Tuning a minibinder against a FGGY carbohydrate kinase domain

The starting design is a 65-residue minibinder with two helices and two strands, set against the FGGY N-terminal domain-containing protein, a carbohydrate kinase, from a Chloroflexota bacterium. All structures and binding outcomes here are computed, not measured.

Target sequence: MLYLGIDAGTTALKVGLFDERGIARAIASEEYTLLTPSADQVEFDSENYWQACMRVVRRVIAQADAQRDEIVALTVSSQGQTTIAVDEQGRALRPALVWLDNRASEAARKIAAHFDPHEVYAATGNSEVVPMWTACKILWLKENEPDIFRRAHKFLLVEDFLLYRLSGRFATDGAIACSSLLWDARHGKWW

Starting design: MFDFDVSDDPFSFIVSYLLKLPSKKDFRDDDDDFYRFFFYNKKTNQYSSMVVVINDRLRKFLNEV

A model of the two together, with the target as the first chain:
């Protein structure tokens, strides 16, 4: 039995194929080049996350000389906080706002002014609202790119985007709220 | 929630964690294609998760690769 691991890191996508003992039979990676439109902006074409995933998975299977039926499970993990606005078909509406992106500084100040730091710490484990967080990026999109915000069906992390492309199913309902400082969607959003 | 340094090999750690996952019986039948786990890195202030894909969704993907 073999296990496939996918890690969409900040600057590279890595894939490994492991046996039941956790010993690597093959590992491959592909670096990606982030776009920096300005000093505080970091972006990436979200389709390139998926295309890199496909290429590197295929490479690892070939390198390991593995049969696909030997693979009994796969994992997807990724960088956090990187934000991808998608339509109802899971297509990205704009380049991803990479977690290093700091454009949402005004949005971070608005959110921080709305909450007691002790409440933020209790909910998130952190007392400071920073512009890198998904909630700040979502508010920035609402205020600065309202057509994209209005067309967005969901705001995904990189792993959620990859999972949708893998499976045809949106796997997130509560996970993005935790990483974005957002509350559970059942109770309505502040934003 | 797991804490790890980005300078370590997080990929190896994630796979080691996968090999320790409970059996399929620990999940509901209607949700048995996905398992999600959350990690928070206090050093980078970055939230991460891992999702395990099995059964029909895994087979569909591997046939397309």
């Amino acid at each position: 039995m073999l296990y496939l691991g996918i890690d969409a890191g900040t600057t590279a996508l890595k894939v490994g194929l492991f046996d039941e003992r956790g010993i690597a039979r093959a590992i491959a990676s592909e670096e990606y080049t982030l776009l920096t439109p300005s000093a505080d902006q970091v972006e990436f074409d979200s389709e390139n996350y998926w295309q890199a995933c496909m290429r590197v998975v295929r490479r690892v299977i070939a390198q390991a000389d593995a049969q696909r039926d030997e693979i009994v499970a796969l994992t997807v993990s990724s960088q956090g906080q990187t934000t991808i606005a998608v339509d109802e078909q899971g297509r990205a509406l704009r380049p991803a706002l990479v977690w290093l992106d700091n454009r949402a500084s005004e949005a971070a100040r608005k959110i921080a002014a709305h909450f007691d730091p002790h409440e933020v710490y209790a909910a998130t484990g952190n007392s400071e609202v920073v512009p890198m967080w998904t909630a700040c990026k979502i508010l920035w999109l609402k205020e600065n790119e309202p057509d994209i915000f209005r067309r967005a069906h969901k705001f995904l992390l990189v792993e959620d985007f990859l999972l949708y492309r893998l499976s045809g199913r949106f796997a997130t309902d509560g996970a993005i709220a935790c990483s974005s400082l957002l509350w559970d969607a059942r109770h309505g959003k502040w934003w | 929630m797991f804490d790890f340094d980005v300078s370590d090999d997080p990929f190896s750690f994630i796979v080691s964690y996968l090999l320790k996952l409970p059996s399929k019986k620990d999940f509901r039948d209607d949700d048995d294609d996905f398992y999600r786990f959350f990690f928070y890195n206090k050093k980078t202030n970055q939230y991460s998760s891992m999702v395990v894909v099995i059964n029909d969704r895994l087979r569909k993907f591997l046939n397309e690769v």

The binder's first helix lies across target strands, near Tyr3, Gly5 and Phe18. Its second strand pairs with the backbone of target Leu74 and Val76, while its first strand reaches target Glu159 and Asp160. Its second helix rests against target Trp50, Met54 and Val57. Each variant is compared with the parent sequence, the best design up to that point.

Q: What does F34L do in the binder's first strand?

A: Affinity is expected to stay about the same, so the parent sequence stands. Phe34 packs against target Leu163, Ser167 and Arg169, whereas the smaller leucine touches Ala171 instead. The aromatic ring appears dispensable.

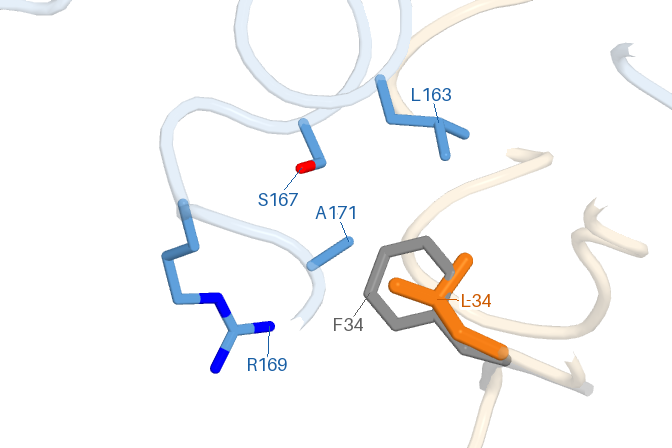
F34L, with the old side chain in gray, the new one in orange and target Leu163, Ser167, Arg169 and Ala171 in blue. Dashes in these pictures mark polar contacts in a single prediction; the description keeps to bonds found in a majority of the models.

Q: How does R59K fare in the second helix?

A: No real change in affinity is predicted, and the edit is left behind. Arg59 hydrogen bonds to the backbone of target Arg68 and Ile71. Lysine keeps the charge but finds no lasting partner, suggesting that those bonds add little.

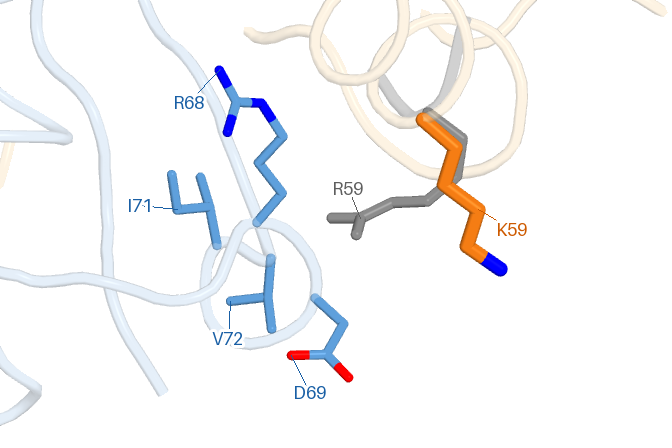
R59K beside target Arg68, Asp69, Ile71 and Val72.

Q: What about F11L + F34L + V51Y, spread over the first helix and both strands?

A: This variant is expected to enhance affinity and becomes the parent sequence. Leu11 stays on target Gly5 and Phe18, giving up Asp7 and Gly16 and gaining Lys14. Tyr51 keeps valine's backbone pairing with target Val76 and its packing on Leu163, but also reaches Glu159 and Ala171 and hydrogen bonds to Asp160. A ring tipped with a hydroxyl suits such a partly greasy, partly acidic patch. Since F34L alone is neutral, the gain probably involves one or both of the other edits.

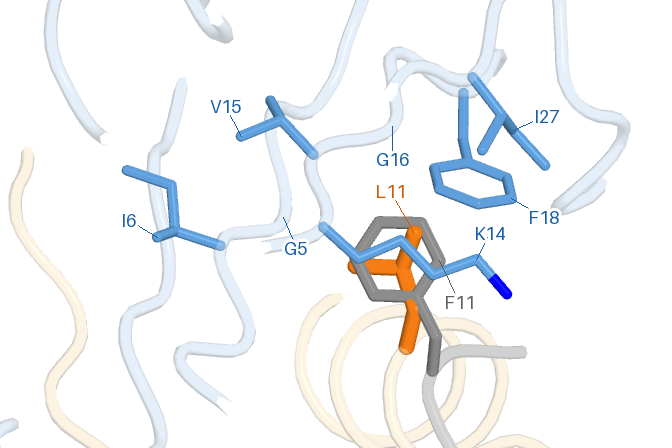
F11L among target Gly5, Ile6, Lys14, Val15, Gly16 and Phe18.

Q: What happens with V15I in the first helix?

A: The edit is expected to enhance affinity and is carried forward. Binder Val15 touches only target Phe18, while isoleucine also reaches Tyr3 and Gly5. Glycine has no side chain, so the extra carbon plausibly fills space left open above the target strand.

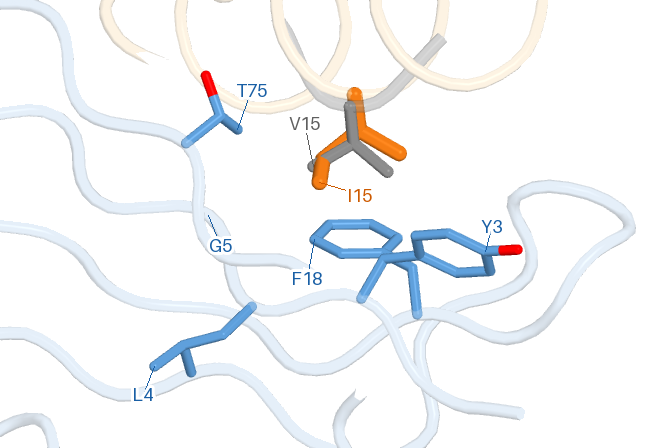
V15I with target Tyr3, Leu4, Gly5, Phe18 and Thr75.

Q: How about F27L + F38E, in a loop and the first strand?

A: Predicted affinity hardly moves, and the parent sequence stays. Binder position 27 has no stable target contact with either residue. Phe38 packs on target Cys178, whereas glutamate only grazes Trp183. Binder Arg36 also loses its salt bridge to target Glu159, apparently at little cost.

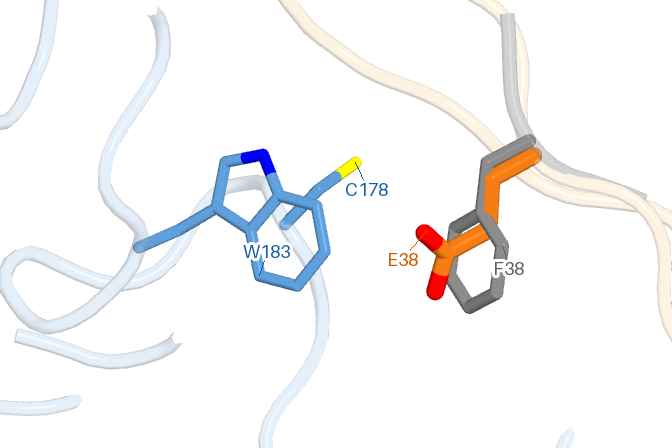
F38E near target Cys178 and Trp183.

Q: What comes of R36Q + S49D + L62E, in both strands and the second helix?

A: The combination is expected to reduce affinity sharply and is dropped. It has no reliable modelled pose, so only the old contacts offer clues. Binder Arg36 forms salt bridges with target Glu159 and Asp160, Ser49 hydrogen bonds to Glu159, and Leu62 packs on Arg68 and Ile71. The edits would remove a positive charge from that acidic patch, add a negative one beside it, and make a hydrophobic contact charged. Any of these could hurt.

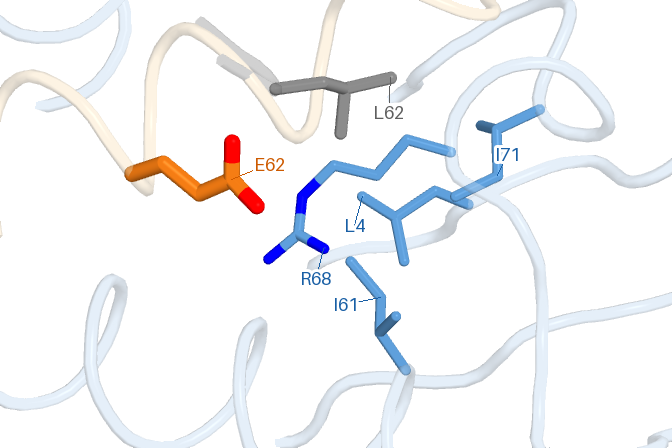
L62E laid onto the parent's pose, with target Leu4, Ile61, Arg68 and Ile71.

Q: And L19K + E64P, one edit in each helix?

A: These are expected to reduce affinity greatly, and neither is kept. No dependable pose emerges. In the parent sequence, Leu19 packs on target Tyr3 and Glu20, and Glu64 just brushes target Met54. Lysine may be a poor substitute for leucine's packing, or proline may disrupt the end of the helix.

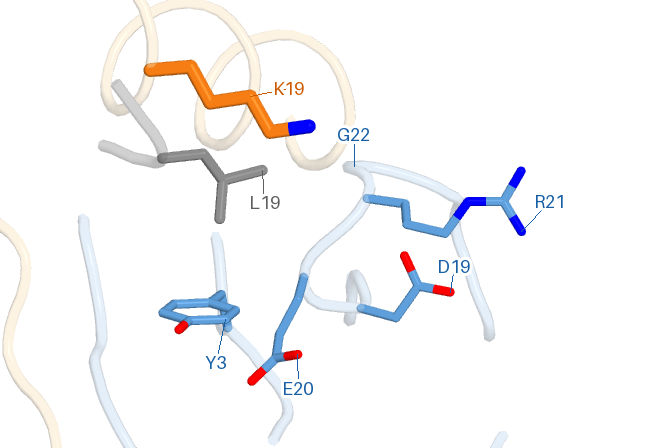
L19K laid onto the parent's pose, with target Tyr3, Asp19, Glu20 and Arg21.

Q: What is the effect of F4V + M50I, near the N-terminus and in the second strand?

A: The pair is expected to reduce affinity, so the parent sequence holds. Binder position 4 stays clear of the target, and position 50 only skims target Thr75, Val76 and Ser77 before and after. These contacts explain little, though binder Arg36 loses its salt bridges to target Glu159 and Asp160, which may matter.

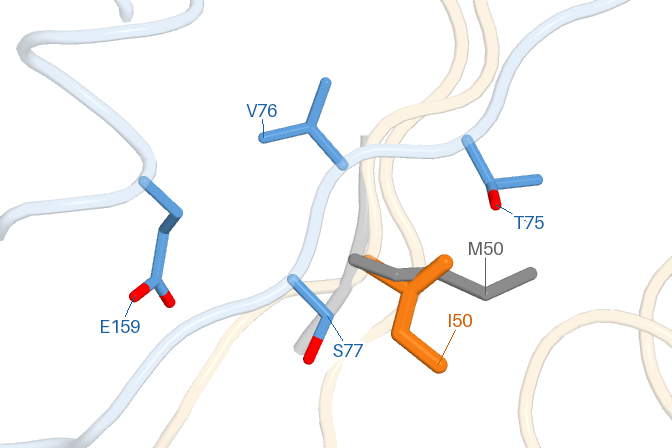
M50I over target Thr75, Val76, Ser77 and Glu159.

Q: How do the helix edits S12I + R57K + N63D turn out?

A: Together they are expected to enhance affinity, and all three join the parent sequence. Ile12 packs on target Phe18, where serine had no lasting contact. Lys57 keeps arginine's hydrogen bond to the backbone of target Ser167 but no longer packs against the like-charged Arg169. Binder position 63 has no steady partner either way. Added hydrophobic packing or eased repulsion could be responsible.

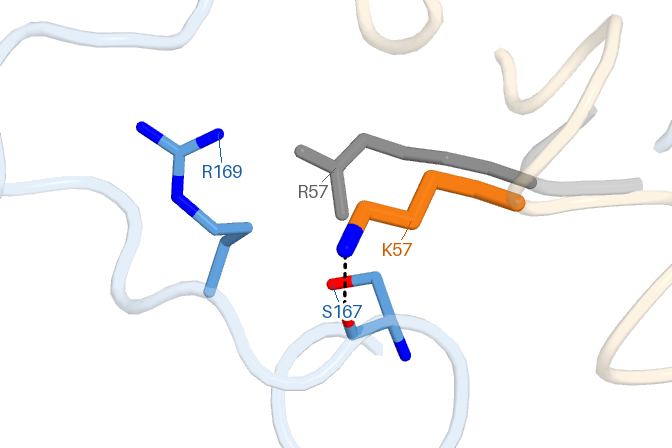
R57K next to target Ser167 and Arg169.

Q: What does I14A + P22S do to the first helix?

A: This pair is expected to enhance affinity and makes the new parent sequence. Ala14 retreats from target Thr75 and Ser77, where isoleucine packed. Ser22 touches and hydrogen bonds to target Tyr3, which proline did not. Less bulk or the removal of a helix proline might help the helix settle, but neither edit is tested alone.

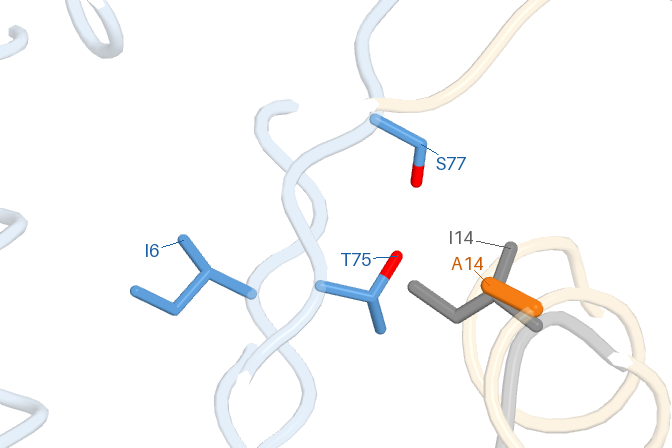
I14A facing target Ile6, Thr75 and Ser77.

Q: What follows from M1W + L34W + V65I, at the two ends and in the first strand?

A: The variant is expected to reduce affinity and is set aside. Trp1 gains packing on target Cys178, but the pose shifts. Trp34 sits on target Leu163 and Ala171, losing leucine's packing on Ser167, Arg169 and Ile176 and its backbone pairing with Ala177. Ile65 lacks valine's contact with target Arg58. Tryptophan may be too bulky at position 34, though the other edits could contribute.

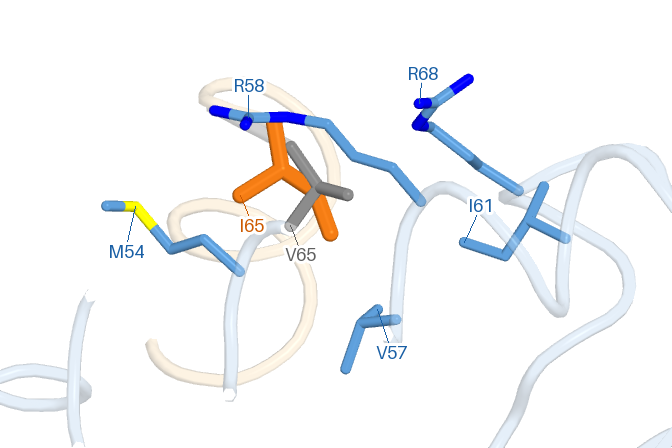
V65I against target Met54, Val57, Arg58, Ile61 and Arg68.

Q: How does F13G + L19I fare in the first helix?

A: The pair is expected to reduce affinity, and the parent sequence remains. Binder position 13 has no steady target contact, and Ile19 packs on target Tyr3 and Glu20 as leucine does. Binder Ser22 loses its hydrogen bond to target Tyr3. Glycine's flexibility may also weaken the helix, which contacts would not reveal.

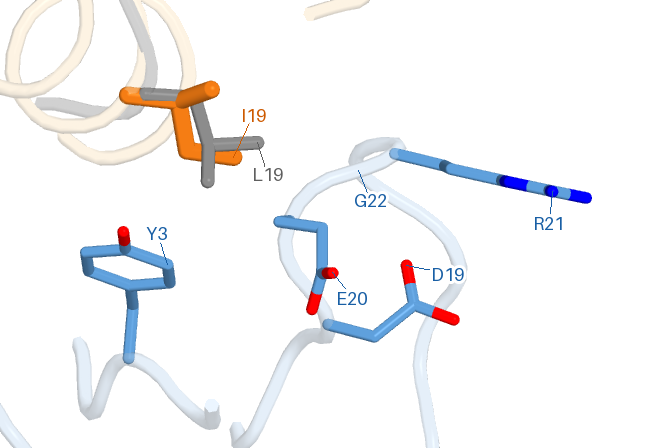
L19I with target Tyr3, Asp19, Glu20 and Arg21.

Q: What about L11Y + Y51H, in the first helix and second strand?

A: These edits are expected to reduce affinity by a wide margin and are discarded. The pose moves, and Tyr11 loses leucine's packing on target Gly5, Lys14 and Phe18, perhaps because its hydroxyl fits poorly there. His51 retains backbone pairing with target Val76 and packing on Leu163, but loses Ala171 and hydrogen bonds to Glu159 in place of Asp160. Either edit could account for the drop.

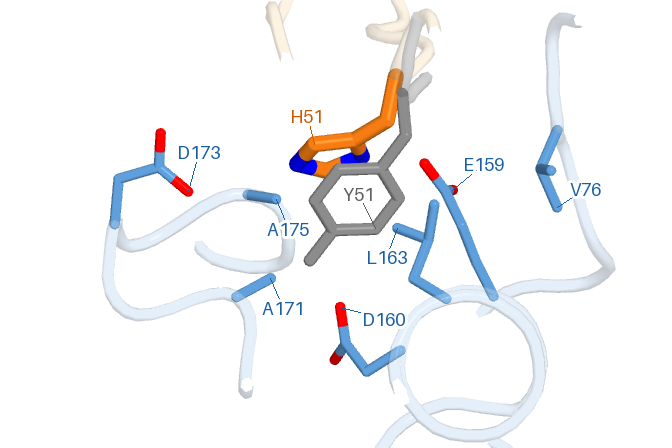
Y51H among target Val76, Glu159, Asp160, Leu163 and Ala171.

Q: What happens with R36V + F38Y + V65D, in the first strand and at the C-terminus?

A: The set is expected to reduce affinity and is not kept. Val36 loses arginine's salt bridges to target Glu159 and Asp160 and its backbone pairing with Ala177 and Ser179. Tyr38 packs on target Cys178 like phenylalanine. Asp65 gains a salt bridge to target Arg58 but leaves Met54 and Val57. The new charge pair seemingly cannot offset the losses.

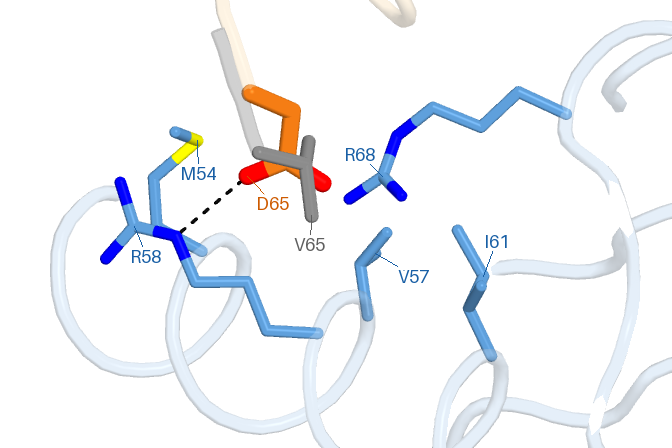
V65D beside target Met54, Val57, Arg58, Ile61 and Arg68.

Q: And L18M + R36A, in the first helix and first strand?

A: This variant is expected to reduce affinity, leaving the parent sequence in place. Met18 keeps leucine's contacts with target Tyr3, Ala73 and Thr75 and adds Leu74. Ala36 loses arginine's salt bridges and backbone pairing, only brushing target Ile176, Ala177 and Ser180. That makes R36A the likelier cause.

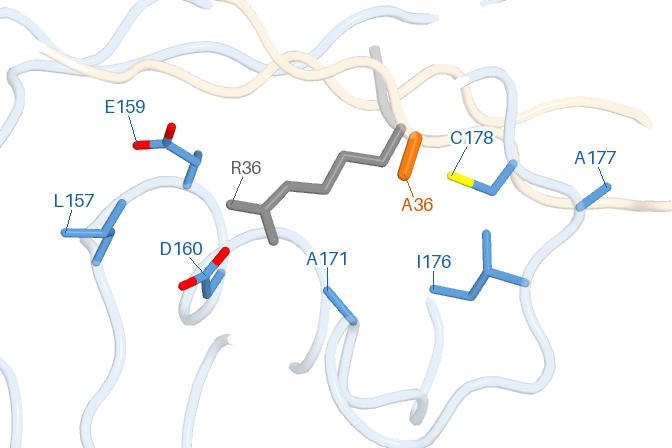
R36A near target Glu159, Asp160, Ile176, Ala177 and Cys178.

Q: What comes of L34F + Y40F + L58D, in the first strand and second helix?

A: They are expected to reduce affinity steeply and are dropped. The pose shifts, and binder positions 34 and 40 lose their backbone pairing with target Ala177 and Trp183, respectively. Leu58 packs on target Val72, Ala73 and Leu74, whereas aspartate forms a salt bridge with Arg169 instead. Phenylalanine and leucine performed alike at position 34 earlier, so a charge in Leu58's hydrophobic spot is the leading suspect.

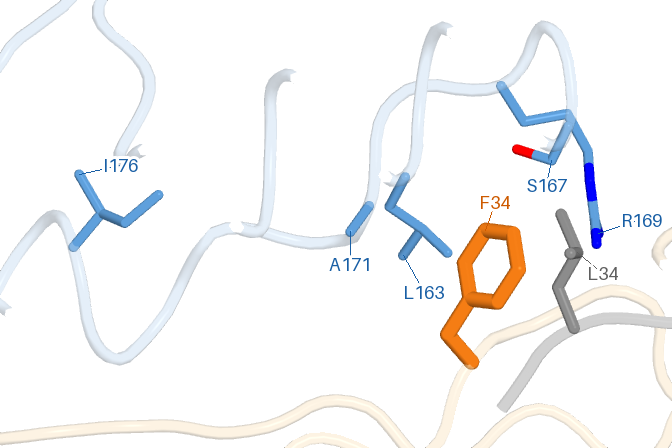
L34F with target Leu163, Ser167, Arg169, Ala171 and Ile176.

Q: What does L19I do by itself in the first helix?

A: Affinity is expected to remain much the same, and the parent sequence is retained. Isoleucine packs on target Tyr3 and Glu20 just as leucine does. Binder Ser22 again loses its hydrogen bond to target Tyr3, so that bond seems minor, and F13G probably drove the earlier pair's decline.

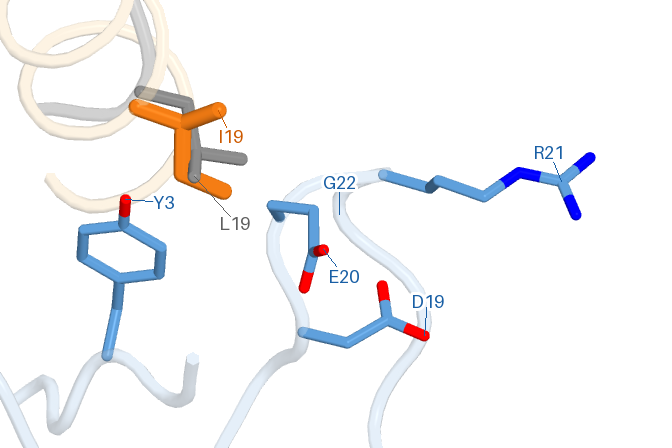
L19I alongside target Tyr3, Asp19, Glu20 and Arg21.

The best design carries F11L + S12I + I14A + V15I + P22S + F34L + V51Y + R57K + N63D. It has a confidently modelled interface and is expected to enhance affinity greatly over the start.

Final design: MFDFDVSDDPLIFAISYLLKLSSKKDFRDDDDDLYRFFFYNKKTNQYSSMYVVINDKLRKFLDEV

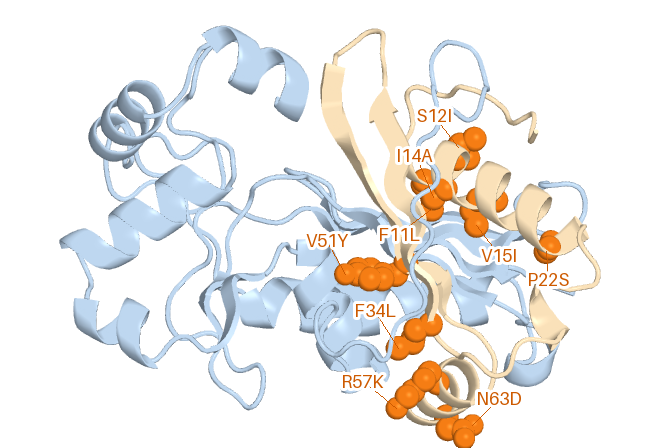
The final complex, with the target in pale blue, the binder in pale orange and side chains that differ from the start as orange spheres.

The predictions favor a binder that lays aliphatic side chains at positions 11, 12, 15, 18 and 19 over the target surface around Tyr3, Gly5 and Phe18, with Ile15 the one gain shown in isolation. They favor backbone pairing at binder positions 34, 36, 40, 51 and 53, and Arg36, Ser49 and Tyr51 facing the target's acidic Glu159 and Asp160. The best design also keeps binder Leu58, Phe61, Leu62 and Val65 as hydrophobic packing against the target's helices and the stretch from Ile71 to Leu74.

Conservative swaps at binder positions 19, 34 and 59 look tolerable. The edits to avoid, judging from variants that combine several, are removing Arg36, putting acids at positions 49, 58, 62 or 65, placing tyrosine at 11, lysine at 19, tryptophan at 34 or histidine at 51, and introducing glycine or proline into the helices.